Designing an antibody Fv against PRTRC system protein C: what the side chains do at the interface

The chemical problem here is a patch with mixed demands. The target is PRTRC system protein C from an unclassified Thioalkalivibrio, and the site centres on a loop rich in proline and glutamine. That loop offers backbone hydrogen-bonding groups and a methionine. Acidic residues sit in it and beside it, and arginines lie on the neighbouring strands. A binder therefore needs polar groups for the backbone, greasy surface for the methionines, and charges of the right sign in the right places. Nothing here was tested at the bench: the structures and every effect on binding are a model's predictions.

Target: MTATTETMTRIFRLGATDFPDPDPQMQPDDVVELLQRNNPAMPPCQLGERSVEGNRLVFTLDKEPAKTKG
Starting Fv, VH then VL: VH: EVQLVESGGDLVKPGGSLKLSCAASGFTGGNPMMSWVRQTPDKRLEWVATITSIVNVPYYPDTVKGRFTISRDNAKNTLYLQMSSLKSEDTAMYYCTRNDVSPIYLPTGMDYWGQGTSVTVSS VL: NIMMTQSPSSLAVSAGEKVTMNCKSSQSLLQKAEQVNYLAWYQQKPGQSPKLLIYWASTRASGVPDRFTGSGSGTDFTLTISSVQTEDLAVYYCHQYLSSKTQTFGGGTKLEIK

Co-folded model of the target and the binder:
């Protein structure tokens, strides 16, 4: 007997690059921090809009504008 | 039946070390996010450590960072808390917690709690 | 670090009465992309471990009676018990988990039944 359960997979997208979810129980903001730590060439990013593509939750990563003191 | 059972609590002197264990049983699948939360004698709850489910990233508050280490052995379904340089303010009941494995991948809080193990740090 | 303040620290009511208790955070707990407040409520009965009541500010955990209602968003949150039962005698804690890096519990509200 097959259980009918809807399961969503998270994807983190920066431009044309999709990063698979490293850990589905991490808060999405914590995932972004981990992705940046594991990918040093990645620019500073923050969560943008979330969208749905079929069975996938897509979290868009927005590049942070350069910030300067004062 | 789903259970978390903590052990290893003891009376120790300041500066001492202690390792807590939390045995998980009755859960199906997954290695979910797990945490240690302590309750001090005045009944306040304080988060002590979290380890993430798949990538095993540890998190600690400043009050214990550098002194406590959270770890897990997935083959034994056991969570650990290694405590060192213990202080009197570490006296508390230590609870093991586990998140549910949700069909929606957003954290829901600490769904399961053990019964706790008591740590007393006293001269 | 996000500070959590609960009020009142204690209250006593008769069975059947409505109870409201509050939790305030020093920063918003709303993640706007997900439209989720990372705020949970726990019940701890005498001699027992805490039990999850509410997560995402307003979603009841499995098996929690519908007399328990969580509400609020951003920095102000409320737990309401619509008709208090004698078994509701407990301390109630709010918990913010906006990030796993800095989780915080409120100081608790003790509910007594007259």
């Amino acid at each position: 007997m097959t259980a009918t359960t809807e399961t969503m997979t998270r994807i983190f997208r920066l431009g044309a690059t999709d990063f698979p979810d490293p850990d589905p129980q991490m808060q999405p903001d914590d995932v972004v921090e981990l992705l940046q730590r594991n990918n040093p060439a990645m620019p500073p990013c923050q969560l943008g809009e979330r969208s749905v593509e079929g069975n996938r939750l897509v979290f868009t990563l927005d590049k942070e504008p350069a910030k300067t003191k004062g | 039946e789903v259970q978390l059972v903590e052990s290893g609590g003891d009376l120790v002197k300041p500066g001492g070390s202690l390792k807590l264990s939390c045995a998980a049983s009755g859960f199906t699948g997954g290695n979910p996010m797990m945490s240690w939360v302590r309750q001090t004698p005045d009944k306040r709850l304080e988060w002590v450590a979290t380890i993430t489910s798949i990538v095993n990233v540890p998190y600690y508050p400043d009050t214990v960072k550098g002194r406590f280490t959270i770890s897990r052995d997935n083959a034994k379904n056991t969570l650990y808390l290694q405590m060192s340089s213990l202080k009197s303010e570490d006296t508390a009941m230590y609870y093991c917690t586990r998140n549910d494995v949700s069909p929606i991948y957003l954290p829901t809080g600490m769904d399961y709690w053990g019964q706790g193990t008591s740590v007393t740090v006293s001269s | 670090n996000i500070m959590m303040t609960q009020s009142p620290s204690s209250l006593a009511v008769s069975a059947g009465e409505k109870v409201t208790m509050n939790c305030k955070s020093s920063q918003s707990l709303l993640q706007k992309a997900e439209q989720v407040n990372y705020l949970a409520w726990y019940q701890q009965k005498p001699g027992q471990s805490p039990k999850l009541l509410i997560y995402w500010a307003s979603t009841r955990a499995s098996g929690v009676p519908d007399r328990f209602t969580g509400s609020g968003s951003g920095t102000d949150f409320t737990l309401t018990i619509s008709s208090v039962q004698t078994e509701d005698l407990a301390v109630y804690y709010c918990h913010q988990y906006l990030s796993s890096k800095t989780q915080t519990f409120g100081g608790g509200t003790k509910l007594e039944i007259k």

Residues are numbered sequentially along each chain as shown, not by an antibody scheme. VH and VL mark binder residues; the others belong to the target.

The first design carries VH Y105G and P107F, both in CDR-H3, and VL Q103L in CDR-L3. In the starting Fv, Y105 packs against M8 and R10 and its backbone hydrogen-bonds to R10. P107 lies against Q27, and Q103 has no steady contact. The result is a far poorer predicted binder, and the starting Fv remains the incumbent. The model can't settle on a pose, so there are no new contacts to read. One likely factor is that glycine has no side chain to cover M8 and R10.

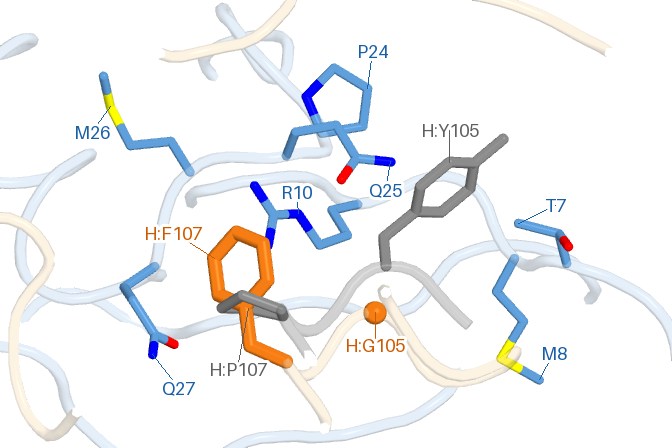
Close-up of VH Y105G and P107F near M8, R10 and Q27, with the old side chains gray, the new ones orange and the target's residues blue. The close-ups each come from a single predicted structure, whose polar contacts are dashed; some don't hold up in repeat predictions, and the text doesn't count them.

Next come VH P107L, in CDR-H3, and VL S100N, in CDR-L3. P107 packs on Q27. The side chain of S100 hydrogen-bonds to Q27, while its backbone bonds to D30. This design is a better predicted binder and becomes the incumbent, with both edits kept. L107 still packs on Q27, and the N100 side chain now bonds to the backbone of Q27. On VH, N31 and S53 pick up hydrogen bonds to Q25, though S53 gives up its bonds to D23. The amide of asparagine probably suits the exposed backbone, but the two edits came together and can't be ranked.

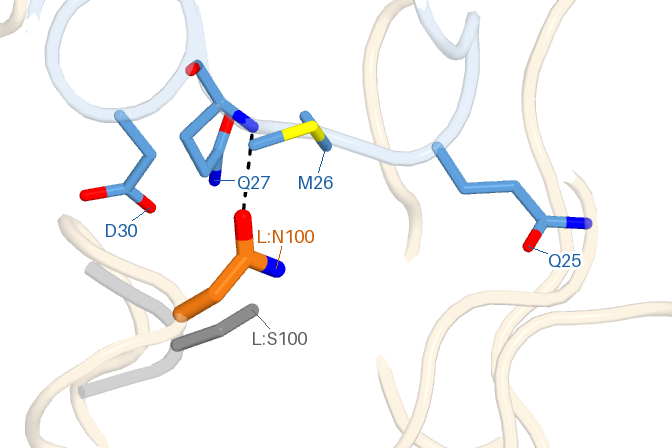
Close-up of VL S100N with Q25, M26, Q27 and D30.

Three VH edits follow: S53G in CDR-H2, and P103W and Y105A in CDR-H3. In the incumbent, S53 bonds to Q25 through both backbone and side chain, and P103 only grazes M8. Y105 bonds to the backbone of M8 and packs on M8, T9, R10 and P24. Despite the size of what is removed, this is a better predicted binder, and all three edits carry forward. G53 keeps the backbone bond to Q25, and A105 still packs on R10. W103 packs on M8 and forms a backbone-to-backbone hydrogen bond with it. The large aromatic ring plausibly takes over the greasy contact that Y105 gave up.

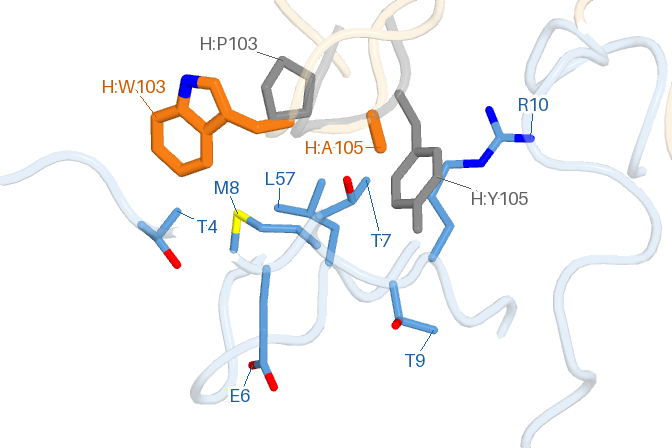
Close-up of VH P103W and Y105A with M8, T9 and R10.

The next design pairs VH T52H, in CDR-H2, with VL N100R. T52 hydrogen-bonds to D23 and packs on Q25. The N100 side chain now bonds to the backbone of both Q25 and Q27 and packs on M26, and its backbone still bonds to D30. This is a far poorer predicted binder, so the incumbent stands. No dependable pose emerges. Arginine is longer than asparagine and lacks its amide, so it may not replace those backbone bonds, though T52H could share the blame.

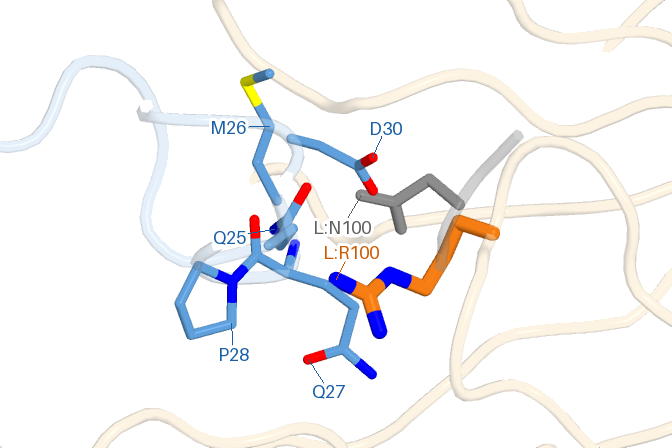
VL N100R laid onto the earlier design's pose, with Q25, M26, Q27 and D30.

Now three VL edits: A33I and Y38T in CDR-L1, and K101N in CDR-L3. A33 packs on L47 and F59, Y38 packs on and hydrogen-bonds to Q27, and K101 forms a salt bridge with E33. The trio is a far poorer predicted binder, and the incumbent is unchanged. Again the pose is unresolved. K101N removes the positive charge that pairs with E33, a likely cost, but no single edit can be singled out.

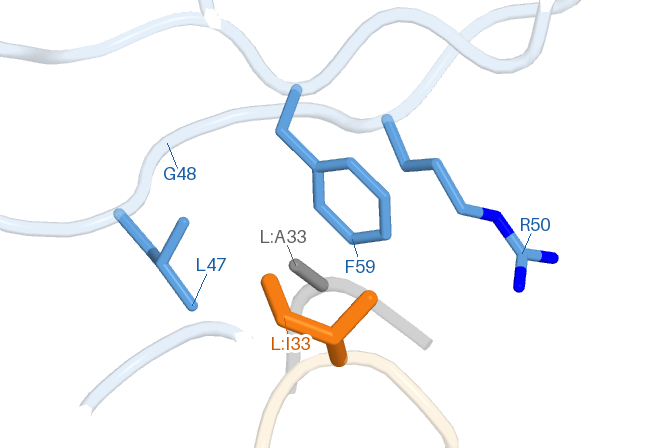
Close-up of VL A33I with L47, G48, R50 and F59.

VH Y59I, in CDR-H2, comes with VL Y97I, in CDR-L3. Y59 makes only slight contact with M26 and D30, while Y97 bonds to Q27 through its backbone. This design is a poorer predicted binder, though not drastically so, and it is set aside. I97 keeps the backbone bond, as a backbone contact can survive a side-chain swap. I59 has no steady contact, K101 drifts close to the like-charged R37, and VL Y38 loses its hydrogen bond to Q27. That last loss may account for part of the drop.

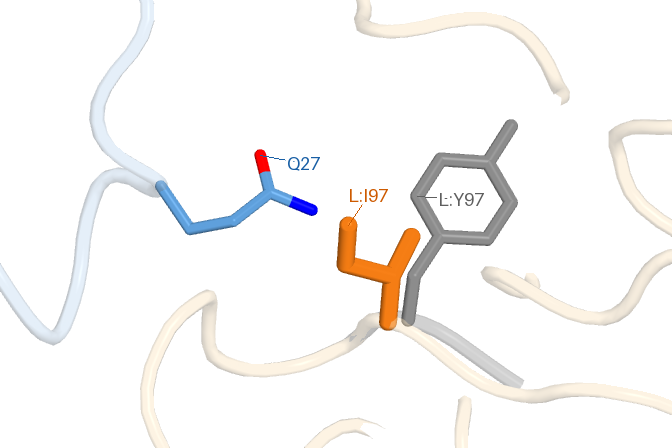
Close-up of VL Y97I with Q27.

VH I104K, in CDR-H3, is then combined with VL N100F. I104 lightly touches M8, R50 and L57, and N100 has the backbone bonds already described. The pair is a far poorer predicted binder, and the incumbent holds. The model offers no reliable pose. Lysine would bring a positive charge towards R50, which is probably unfavourable, while phenylalanine can't supply the side-chain hydrogen bonds of N100.

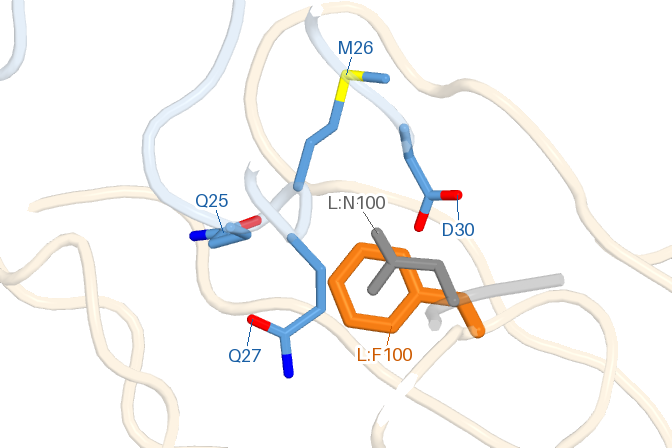
VL N100F laid onto the earlier design's pose, with Q25, M26, Q27 and D30.

Two CDR-H2 edits are next, VH G53A and Y59H. G53 gives a backbone hydrogen bond to Q25, and Y59 has its faint contact with M26 and D30. As a predicted binder this design is level with the incumbent, which is retained. A53 makes the same backbone bond, H59 has no steady contact, and V55 gains packing on P22. A methyl group is a small addition, and it appears to leave the backbone bond undisturbed.

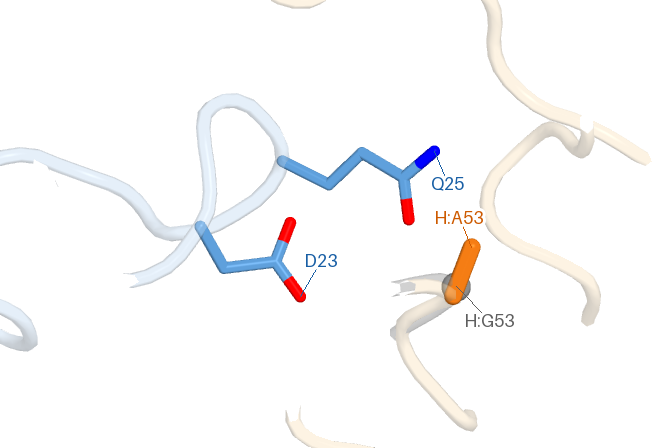
Close-up of VH G53A with D23 and Q25.

Three more VH edits arrive together: N31D in CDR-H1, with T52N and N56H in CDR-H2. N31 bonds to Q25 through its backbone, T52 bonds to D23 and packs on Q25, and N56 just grazes D23. The combination is a far poorer predicted binder, so nothing carries over. The pose can't be trusted. N31D adds negative charge to a surface that already faces D23, which may hurt, but the edits aren't separated.

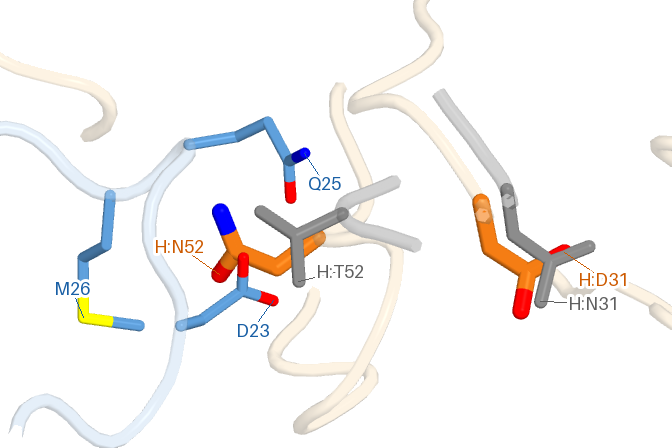
Close-up of VH N31D and T52N with D23, Q25 and M26.

VH Y59W and L107Y are tried next. Y59 has only its slight contacts, while L107 packs on Q27. The outcome is a far poorer predicted binder, and the incumbent survives. No convincing pose is found. Both new residues are larger than the old ones, so crowding is possible, but the contacts don't show it.

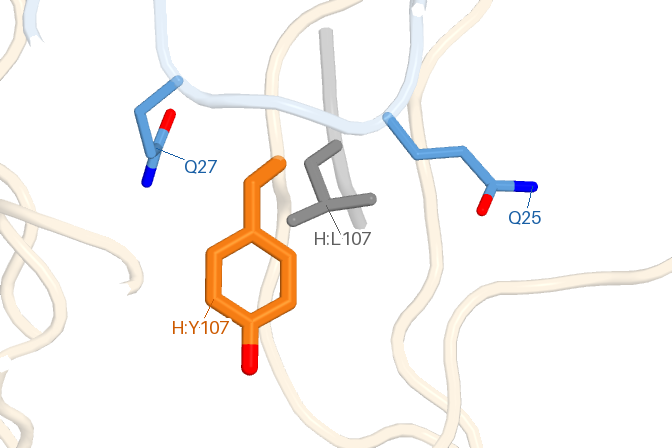
Close-up of VH L107Y with Q25 and Q27.

The same VH position changes again in L107T, alongside VL L98H in CDR-L3. L107 packs on Q27, and L98 lightly touches it. This too is a far poorer predicted binder and is dropped. With the pose unsettled, the best guess is that the shorter, more polar threonine covers Q27 less well than leucine does. L98H may also contribute.

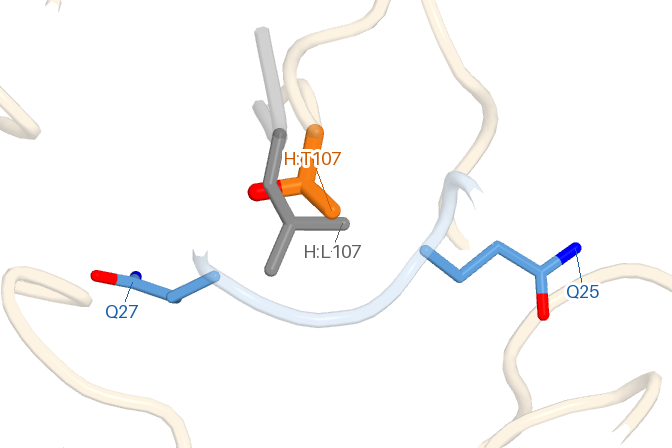
Close-up of VH L107T with Q25 and Q27.

The next design has VH I104E with VL A33T and L98R. I104 touches M8, R50 and L57 lightly, A33 packs on L47 and F59, and L98 grazes Q27. It is a far poorer predicted binder, and the incumbent stays. On paper that is surprising. T33 packs more widely and bonds to the backbone of G48, and R98 forms a salt bridge with D29. E104, however, only brushes L57 and makes no contact with R50, and V55 loses its backbone bond to D23. The contacts don't explain so large a drop.

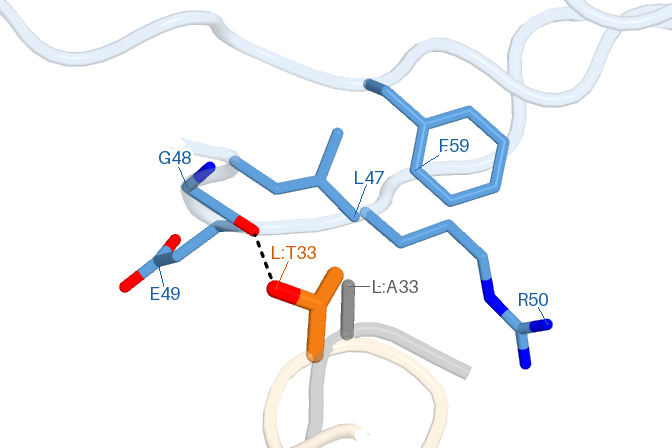
Close-up of VL A33T with L47, G48, E49, R50 and F59.

Two neighbours in CDR-H3 change next, VH L106Y and L107P, the second restoring the starting residue. L106 slightly touches R50, and L107 packs on Q27. The pair is a far poorer predicted binder and goes no further. No stable pose comes out. Proline was present at 107 in the starting Fv, so it isn't excluded outright, and the contacts give no clear reason.

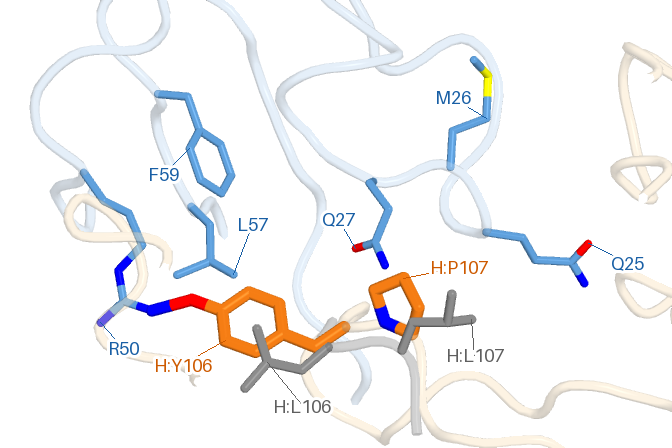
Close-up of VH L106Y and L107P with Q27, R50, L57 and F59.

Another VH set joins T52N and I54E, in CDR-H2, to I104L in CDR-H3. T52 bonds to D23 and packs on Q25. I54 packs on D23 and bonds to it through its backbone, and I104 has its light contacts. This is a far poorer predicted binder, leaving the incumbent in place. The pose is undefined. I54E sets a negative charge where the old residue met D23, so repulsion is a reasonable suspect.

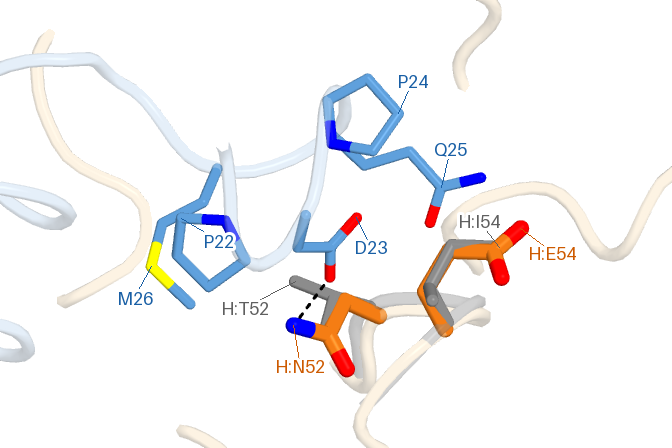
Close-up of VH T52N and I54E with D23, P24 and Q25.

Three CDR-H3 edits come next: VH V101T, I104D and L106R. V101 packs on Q25, I104 touches M8, R50 and L57 lightly, and L106 barely reaches R50. The design is a better predicted binder and takes over as the incumbent, carrying all three edits. D104 forms a salt bridge with R50, the likely gain. Against that, R106 sits near the same arginine with a matching charge, T101 makes only light contact with T7 and Q25, and I54 and V55 lose contacts with D23. T52 now packs on D23.

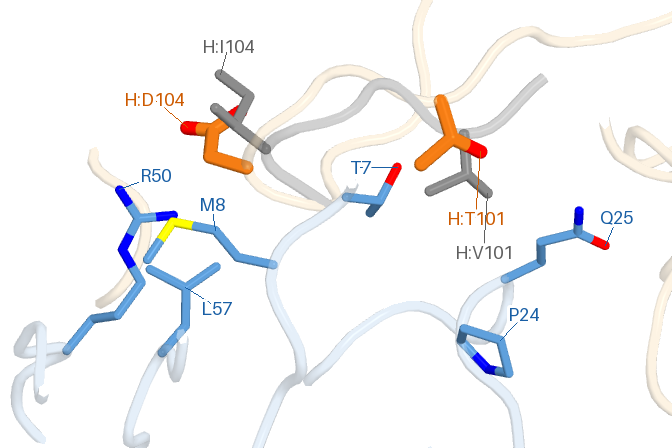
Close-up of VH V101T and I104D with T7, M8, Q25, R50 and L57.

From there, VH W103P and D104G are joined by VL N100S. W103 packs on M8 and shares a backbone bond with it, D104 holds the salt bridge with R50, and the N100 side chain bonds to the backbone of Q25 and Q27. The result is a far poorer predicted binder, and the incumbent remains. P103 and G104 make only glancing contacts, and S100 keeps just its backbone bond to D30. VH T52 also loses its hydrogen bond to D23. The lost charge pair with R50 is one plausible cost among several.

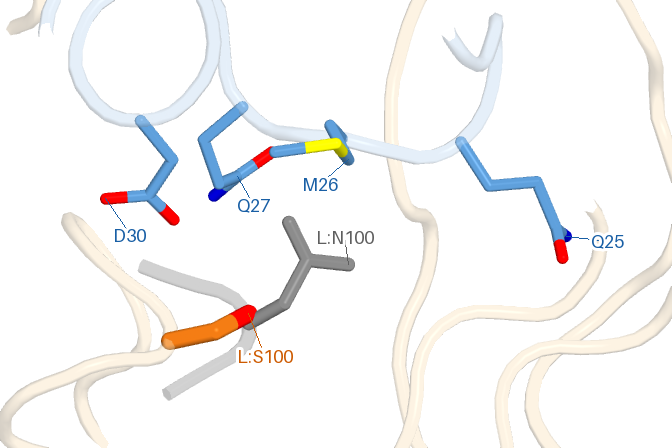
Close-up of VL N100S with Q25, M26, Q27 and D30.

The last design combines VH G53Q and L107K with VL K101Y. G53 bonds to Q25 through its backbone, and L107 packs on Q27. K101 pairs with E33 and packs on D30, though it also sits near R37. This is a far poorer predicted binder, and the incumbent is kept. The whole pose shifts. Q53 and K107 make only faint contacts, and Y101 packs on Q27 instead. Tyrosine can't form the salt bridge with E33, which probably matters.

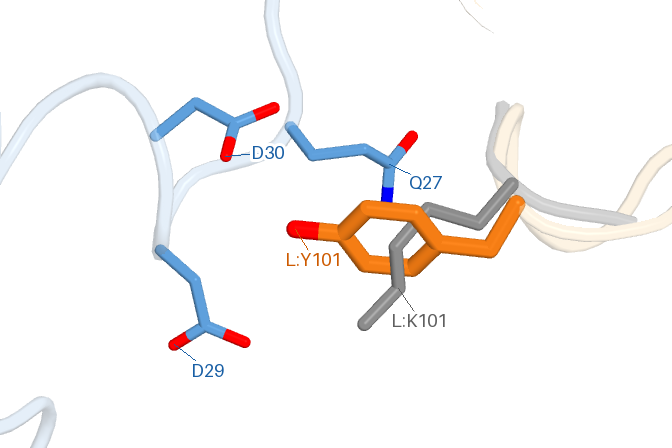
Close-up of VL K101Y with Q27, D29 and D30, the old binder laid onto the new pose.

The best design overall is therefore the one that introduced VH V101T, I104D and L106R, a far better predicted binder than the starting Fv.

Final Fv, VH then VL: VH: EVQLVESGGDLVKPGGSLKLSCAASGFTGGNPMMSWVRQTPDKRLEWVATITGIVNVPYYPDTVKGRFTISRDNAKNTLYLQMSSLKSEDTAMYYCTRNDTSWDARLTGMDYWGQGTSVTVSS VL: NIMMTQSPSSLAVSAGEKVTMNCKSSQSLLQKAEQVNYLAWYQQKPGQSPKLLIYWASTRASGVPDRFTGSGSGTDFTLTISSVQTEDLAVYYCHQYLSNKTQTFGGGTKLEIK

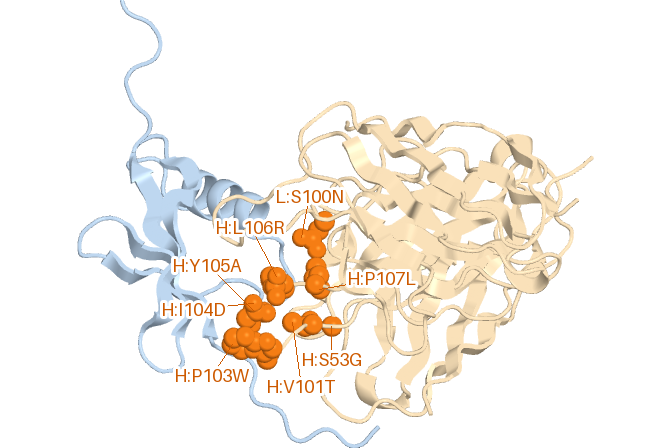
The whole final complex, target pale blue and binder pale orange, with side chains that differ from the start as orange spheres.

What does this target want from a binder? The predictions favor asparagine at VL 100, where its side chain meets the backbone of Q25 and Q27. Arginine, phenylalanine and serine there all came in poorer designs, always with other edits. At VH 107 they favor leucine against Q27; the tyrosine, threonine, lysine and proline versions fared worse, again in company. Tryptophan at VH 103 gives M8 a broad greasy partner, and alanine is enough beside it at 105.

Charge needs matching. Aspartate at VH 104 pairs with R50, whereas lysine, glutamate and leucine appeared in poorer designs. Lysine at VL 101 pairs with E33, and neither asparagine nor tyrosine can do that. Near D23, the predictions favor keeping threonine at VH 52 and avoiding added negative charge at VH 31 or 54. VH 53 should stay small: glycine and alanine both keep the backbone bond to Q25, while the design with glutamine lost it. VL 33 is best left as alanine, even though threonine there made more contacts. Most of these edits were made in groups, so each lesson is a lead to test singly, not a settled rule.